Substitutions in a minibinder against a Flavobacteriaceae lipocalin family protein

This site poses a mixed chemical problem: its strands and loops place aromatic and aliphatic side chains close to many carboxylates, so a binder meets both oily surface and negative charge. The target is a lipocalin family protein from Flavobacteriaceae, possibly a single domain of it, and the binder is a 74-residue minibinder.

Target sequence: MKKIFYALAVVALTYSAVSCTSDDNTPTTVIPETPTEKQLLTGKWKMIKGEIYLNGELFQTEDLKSENCDYDFYELFENGVKNEVYHDSEADCAQDATPGTWSYNASLKQVTLIDDEDGYELLAEVIEINTTSLKIKLISDGGDAFPEGFEVFMFLNK

Starting binder: QRPLPSLFELLRRLRRRRRRRRRRGDDDDDDDDVGGISEPDLLELIGYYNYFIRQGNPAAAQIILNFIQQILSQ

Structure prediction before any mutation:
């Protein structure tokens, strides 16, 4: 709850002067902290677009929305739970959910998703993040890194 | 000029297919499953390899081959 409140207030208050120096008569206003990248990561992220680079050159760009179904998505909860949801366009867009956990290493700017059922792991680097948009580079999928020169990026929106 | 199939969609199919096999055990594609990849998807990757060879791009072809070898070693 407190973290959600911070995320909602982040943009509106970043230009407020630090209140400690100029405003002795305004004791009730606390300048909200800028949300951490972990706080920004919390939420529901639609998988919008993928890009593949081969040997440093953009090879393909793919819109990730099926014609028939809503976007697939990740749900990253504040308590470290994740859900990963795909829609089956051949089954009337039935959702196929894969629950698990997630964590964020701020020093490496890496997010790790781990499936509950069998420990299947996705490792990704956060390239860009704000309140509405996320770009990640997939580092490894299922424990093995992509081969050298094979680079996979995903773009996600809230 | 023919559009190439989406390699990103192949990656998504591979990921979902491996998860569904492990999660439920009710996967009915065992007949054409090689190293957790379907036979059509493997042929698609081989097609990418041949495409890059024909385009005179052996560096990209080698990357695709390395990916195929990595998949099949699992």
């Amino acid at each position: 709850m407190k973290k959600i409140f911070y995320a909602l207030a982040v943009v509106a208050l970043t230009y407020s002067a630090v209140s400690c120096t100029s405003d002795d008569n305004t004791p009730t206003t606390v300048i909200p902290e800028t949300p951490t990248e972990k706080q920004l990561l919390t939420g529901k992220w639609k998988m919008i677009k993928g890009e593949i680079y081969l040997n440093g050159e953009l090879f393909q760009t793919e819109d990730l929305k099926s014609e028939n179904c809503d976007y697939d998505f990740y749900e990253l909860f504040e308590n470290g739970v994740k859900n990963e949801v795909y829609h089956d366009s051949e089954a009337d867009c039935a959702q196929d959910a894969t629950p698990g956990t997630w964590s964020y290493n701020a020093s490496l700017k890496q997010v790790t998703l781990i499936d509950d059922e069998d420990g299947y792991e996705l490792l990704a680097e956060v390239i860009e993040i704000n309140t509405t948009s996320l770009k990640i580079k997939l580092i490894s999928d299922g424990g093995d890194a992509f081969p050298e020169g094979f680079e996979v990026f995903m773009f996600l929106n809230k | 000029q023919r559009p190439l199939p989406s390699l990103f969609e192949l990656l998504r199919r591979l990921r979902r297919r491996r998860r569904r096999r492990r999660r439920r055990g009710d996967d009915d594609d065992d007949d054409d499953d090689v190293g957790g990849i379907s036979e059509p998807d493997l042929l698609e990757l081989i097609g990418y390899y041949n495409y890059f060879i024909r385009q005179g791009n052996p560096a990209a072809a080698q990357i695709i081959l390395n990916f195929i070898q990595q998949i099949l070693s699992q």

Nothing here is measured: the structures are predictions, and each effect on binding is a judgment computed from the modelled interface. Each candidate is built on, and compared with, the best design so far, called the incumbent. All substitutions are in the binder.

Candidate 1. F67M ranks far worse than the starting design. In helix 4, F67 lies against target F146, P147 and F150, whereas the methionine variant cannot be placed reliably on the target. Methionine is also hydrophobic, so this patch may need the flat, rigid face of a ring.

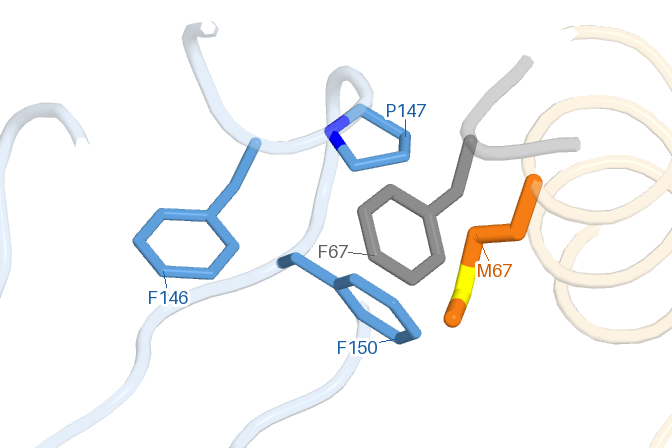
F67M near target F146, P147 and F150, with the old side chain gray, the new one orange and target residues blue. Each close-up shows one of several predicted models, with close polar atoms joined by dashes; the text goes by what most predictions agree on, which may be fewer bonds.

Candidate 2. L4R, L11E and Y48R together rank far worse. Binder L4 and Y48 flank target F59, Y48 also hydrogen bonds to target Q60, and L11 meets target F146, F150 and V152. No dependable binding arrangement emerges for the variant. Placing charges against nonpolar surface is probably costly, though the individual effects cannot be separated.

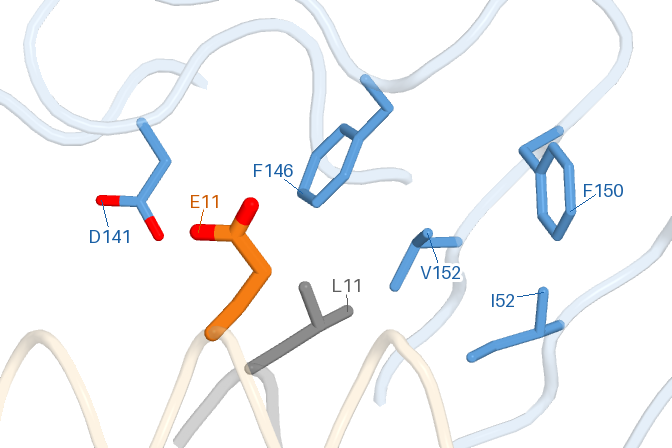
L11E with target I52, D141, F146, F150 and V152.

Candidate 3. With L4I, A59L and A60L, the design ranks far worse. Binder L60 reaches target L54 and N55, where alanine only grazed L54, and L59 remains marginal. However, I4 gives up the contact with target F59, and binder R12 loses its hydrogen bond to the target L64 backbone. Added bulk on helix 4 may fail to repay those losses, or may itself be unwelcome.

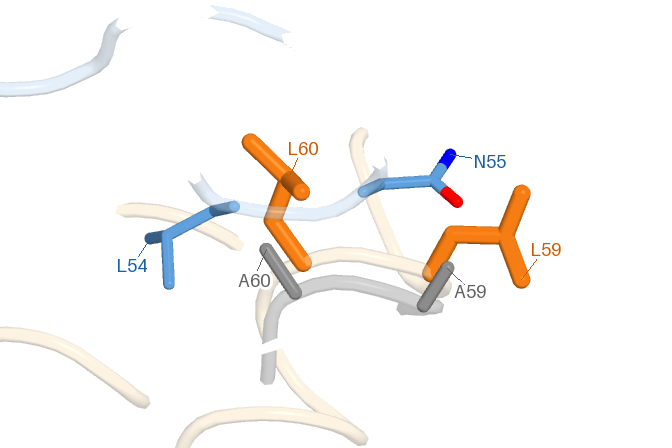
A60L and A59L beside target L54 and N55.

Candidate 4. I63A alone ranks far worse. The isoleucine, on helix 4, spans target L54, N55, G149 and F150, and with alanine the binder's placement becomes uncertain. A methyl group is presumably too small to fill the space between this strand and loop.

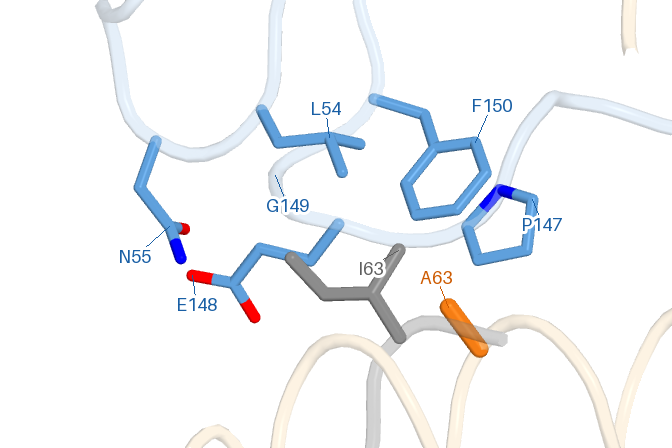
I63A among target L54, N55, P147, E148, G149 and F150.

Candidate 5. F8W ranks better and becomes the incumbent. On helix 1, tryptophan contacts the same target residues as phenylalanine: G50, I52, E62, L64, V152 and M154. The larger indole plausibly fills this surface more completely, helped by the absence of a side chain at G50. The gain comes even though binder R12 loses its hold on target L64.

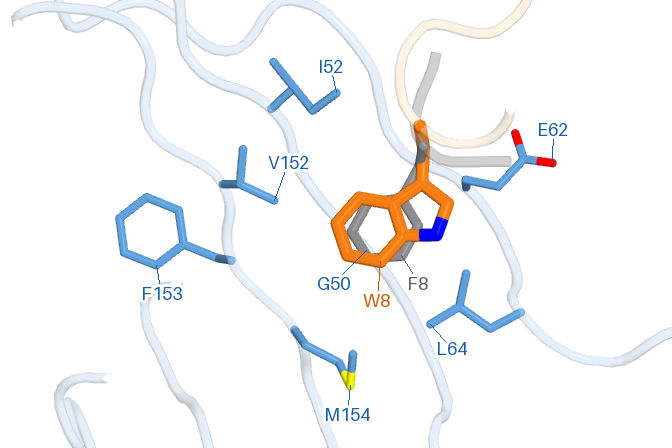
F8W with target G50, I52, E62, L64, V152, F153 and M154.

Candidate 6. The combination R24H, Y48P and A59E ranks far worse than the W8 incumbent, and no trustworthy complex is predicted. Binder R24 has no persistent contact and A59 only brushes target N55, but Y48 engages target F59 and Q60. Proline removes those interactions and could disrupt helix 3, making it the likeliest cause, although it is not tested alone.

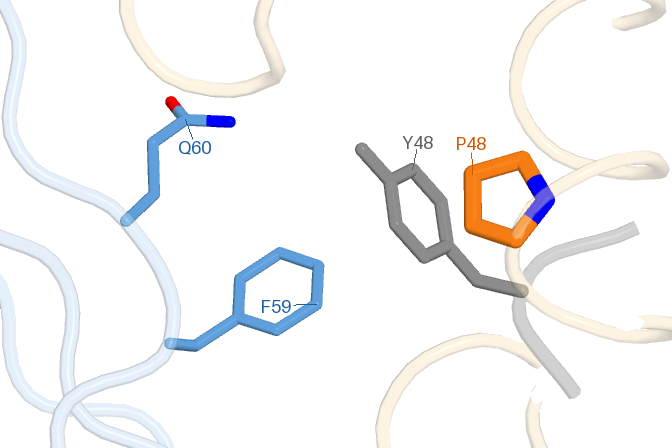
Y48P next to target F59 and Q60.

Candidate 7. D27S ranks about level with the incumbent and is not kept. Neither aspartate nor serine at this loop position maintains contact with the target, which fits the indifference to losing a charge.

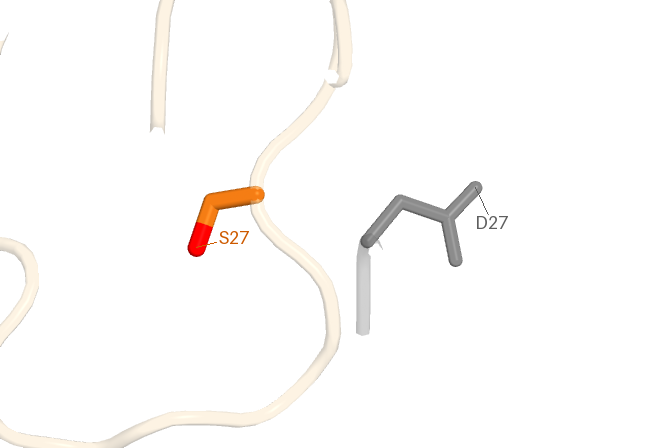
D27S, with the old binder overlaid on the new pose and no target residue near enough to draw.

Candidate 8. F67Q ranks far worse. The ring that covers target F146, P147 and F150 gives way to a flexible, polar amide, and the model finds no convincing pose. Together with the methionine result, this suggests that the patch favors aromatic packing.

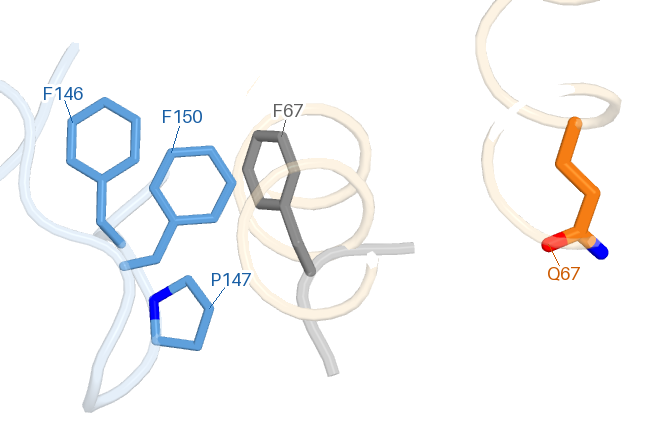
F67Q overlaid on the earlier design's pose, with target F146, P147 and F150.

Candidate 9. D31E leaves the ranking essentially unchanged and is set aside. This helix 2 position makes no lasting target contact with either acid. Elsewhere, binder R15 loses its salt bridge to target E84, at no evident cost.

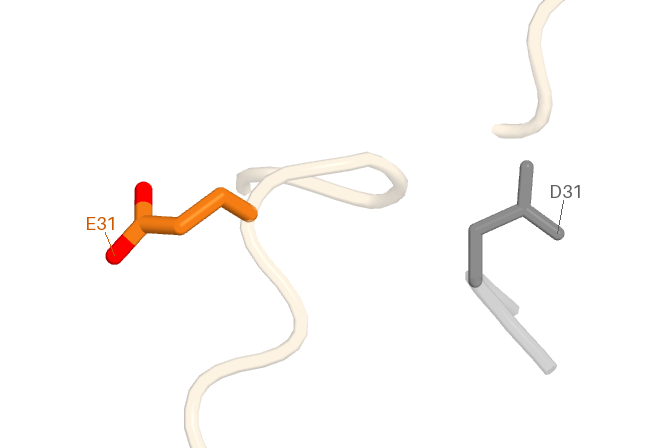
D31E, with the old binder superposed on the new pose and no target residue within drawing range.

Candidate 10. R15F, I63T and I64V jointly rank far worse. Binder F15 exchanges salt bridges to target E84 and D141 for packing on D141, D144, F146 and P147, plus a backbone hydrogen bond to Y120. T63 hydrogen bonds to target N55 but leaves L54, as does V64. Other contacts shift too: binder R12 gains a salt bridge to target D141, while L11 loses target V152. Uncovering L54 is a plausible cost, but no single substitution can be blamed.

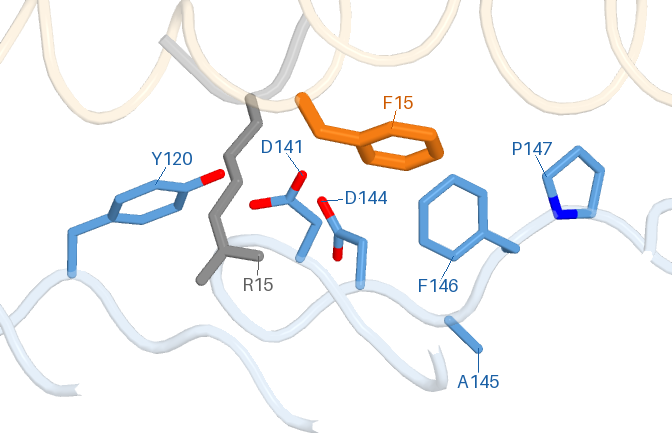
R15F, with the old binder overlaid on the new pose, near target Y120, D141, D144, A145, F146 and P147.

Candidate 11. R15S, A60N and F67Y together rank on a par with the incumbent and are not adopted. Binder S15 replaces arginine's salt bridges with hydrogen bonds to target Y120 and D141. N60 still rests on target L54, and Y67 retains the ring contacts with F146, P147 and F150. Each change could be harmless, or their effects could cancel.

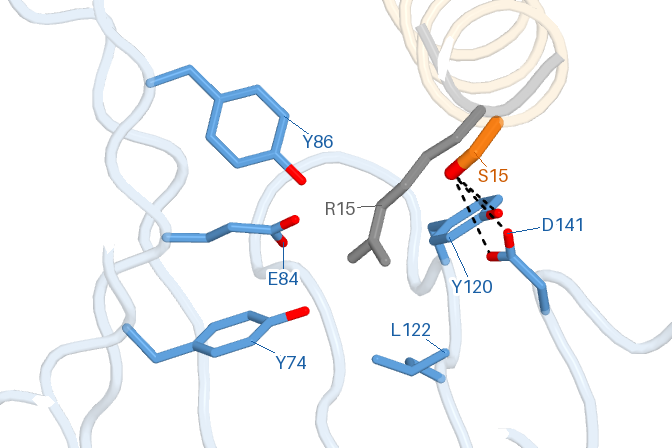
R15S with target Y74, E84, Y86, Y120, L122 and D141.

Candidate 12. The set R18V, I64N and F67W ranks far worse, with no credible docked arrangement. Binder R18 only skims the target around Y120 and D144, I64 rests on target L54, and F67 occupies the aromatic patch. Asparagine may be too polar or tryptophan too large, but the combination leaves this unresolved.

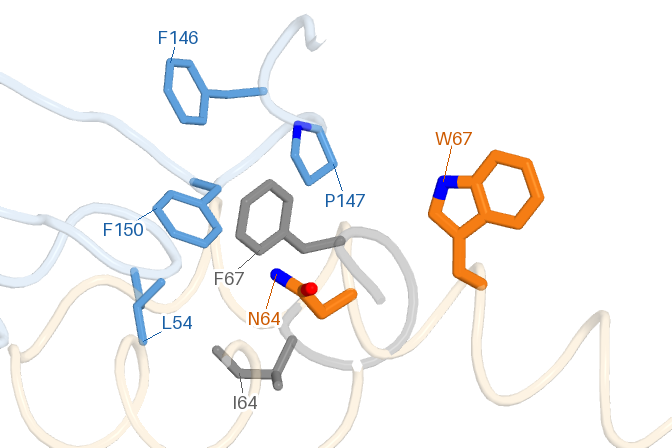
F67W and I64N overlaid on the earlier design's pose, with target L54, F146, P147 and F150.

Candidate 13. On its own, F67Y ranks worse, though less severely than methionine or glutamine. Tyrosine still meets target F146, P147 and F150, so the contacts do not readily explain the drop. Its hydroxyl may be awkward to accommodate, a cost that the other substitutions in candidate 11 perhaps offset.

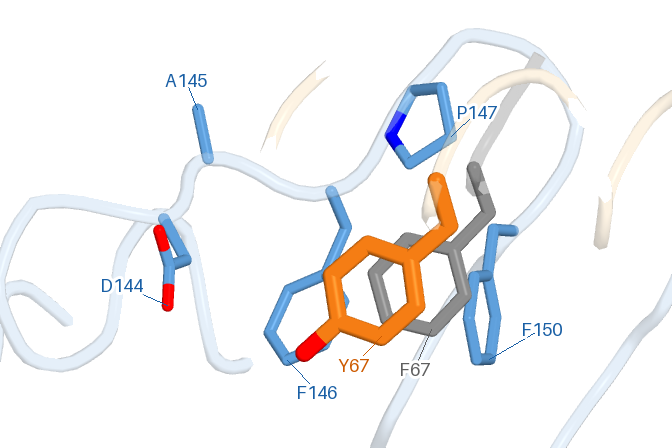
F67Y beside target D144, A145, F146, P147 and F150.

Candidate 14. R15S by itself ranks about the same, so the incumbent stands. Serine gives up the salt bridges to target E84 and D141 and hydrogen bonds to Y120 and D141. A small polar group apparently serves as well as a positive charge at this helix 1 position.

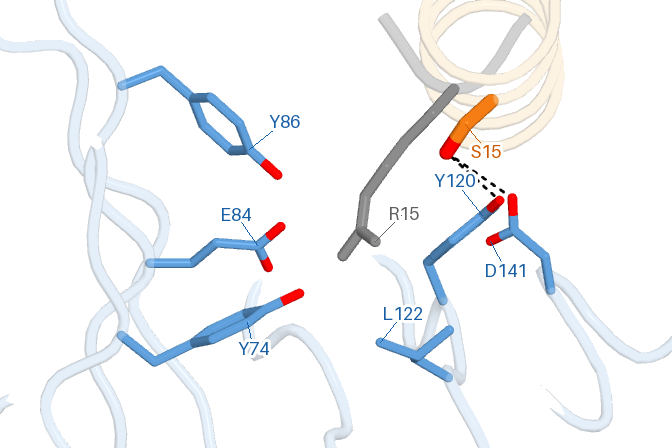
R15S near target Y74, E84, Y86, Y120, L122 and D141.

Candidate 15. R18K, A60N and Q69E together rank better, and all pass into the new incumbent. Where arginine made only glancing contact, binder K18 lies along target Y120 and forms a salt bridge with D144. N60 stays on target L54 and E69 has no steady partner, while W8 loses target I52 and F67 loses target F146. Lysine offers the most visible explanation, but candidates 11, 13 and 14 hint that N60 could contribute, and none of these substitutions is isolated.

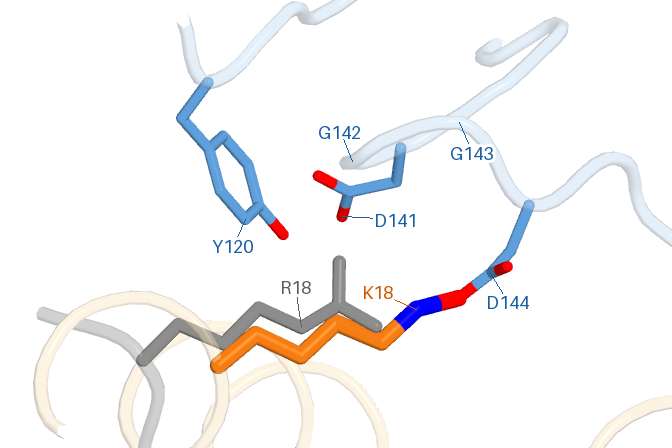
R18K with target Y120, D141, G142, G143 and D144.

Candidate 16. Applied to this new incumbent, R15S ranks no differently overall and is not retained. Arginine here hydrogen bonds to target Y86, leans on Y120 and pairs with D141. Serine again hydrogen bonds to Y120 and D141, and binder W8 regains target I52. The charge at position 15 appears dispensable in this background too.

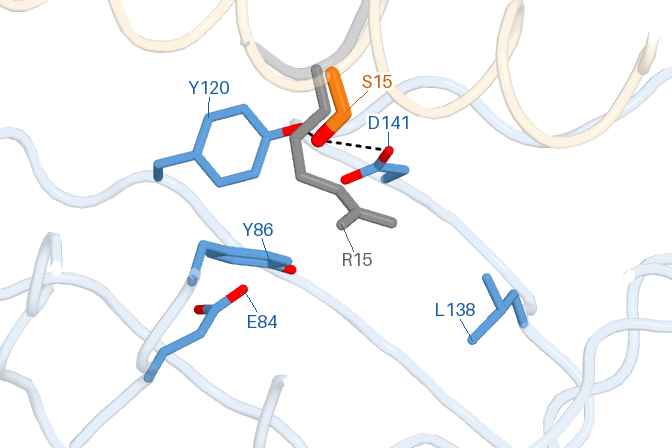
R15S among target E84, Y86, Y120, L138 and D141.

The best design overall is candidate 15, which carries F8W, R18K, A60N and Q69E. It ranks better than the start, and its interface is predicted with confidence.

Final binder: QRPLPSLWELLRRLRRRKRRRRRRGDDDDDDDDVGGISEPDLLELIGYYNYFIRQGNPANAQIILNFIEQILSQ

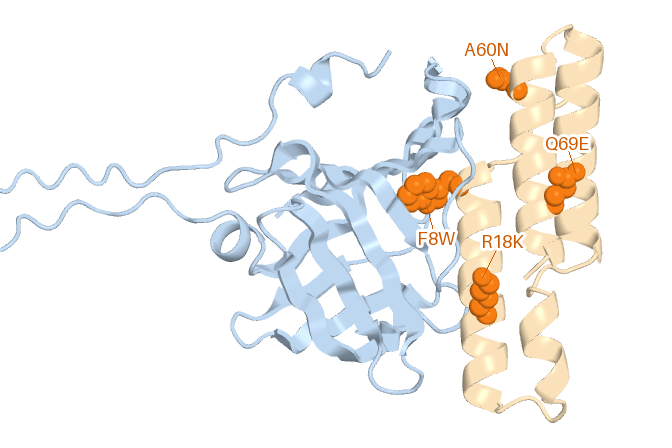
The final complex, with the target pale blue, the binder pale orange and side chains that differ from the start shown as orange spheres.

For this target, the predictions favor a well-fitted hydrophobic interface. Binder position 8 prefers tryptophan to phenylalanine over target G50, L64 and V152. Position 63 needs nonpolar bulk such as isoleucine between target L54 and F150, and position 67 does best with phenylalanine against target P147 and F150. Binder L4, L11, Y48 and I64 seem worth preserving, although they are only tested in combinations.

Along the acidic part of the site, the predictions accept arginine or serine at binder position 15, and favor lysine at 18 as part of a set with N60 and E69. The changes tried at positions 27 and 31 matter little. The predictions argue against shrinking I63, replacing the F67 ring or adding a hydroxyl to it alone, and, more tentatively, against charges on the hydrophobic contacts or proline in helix 3.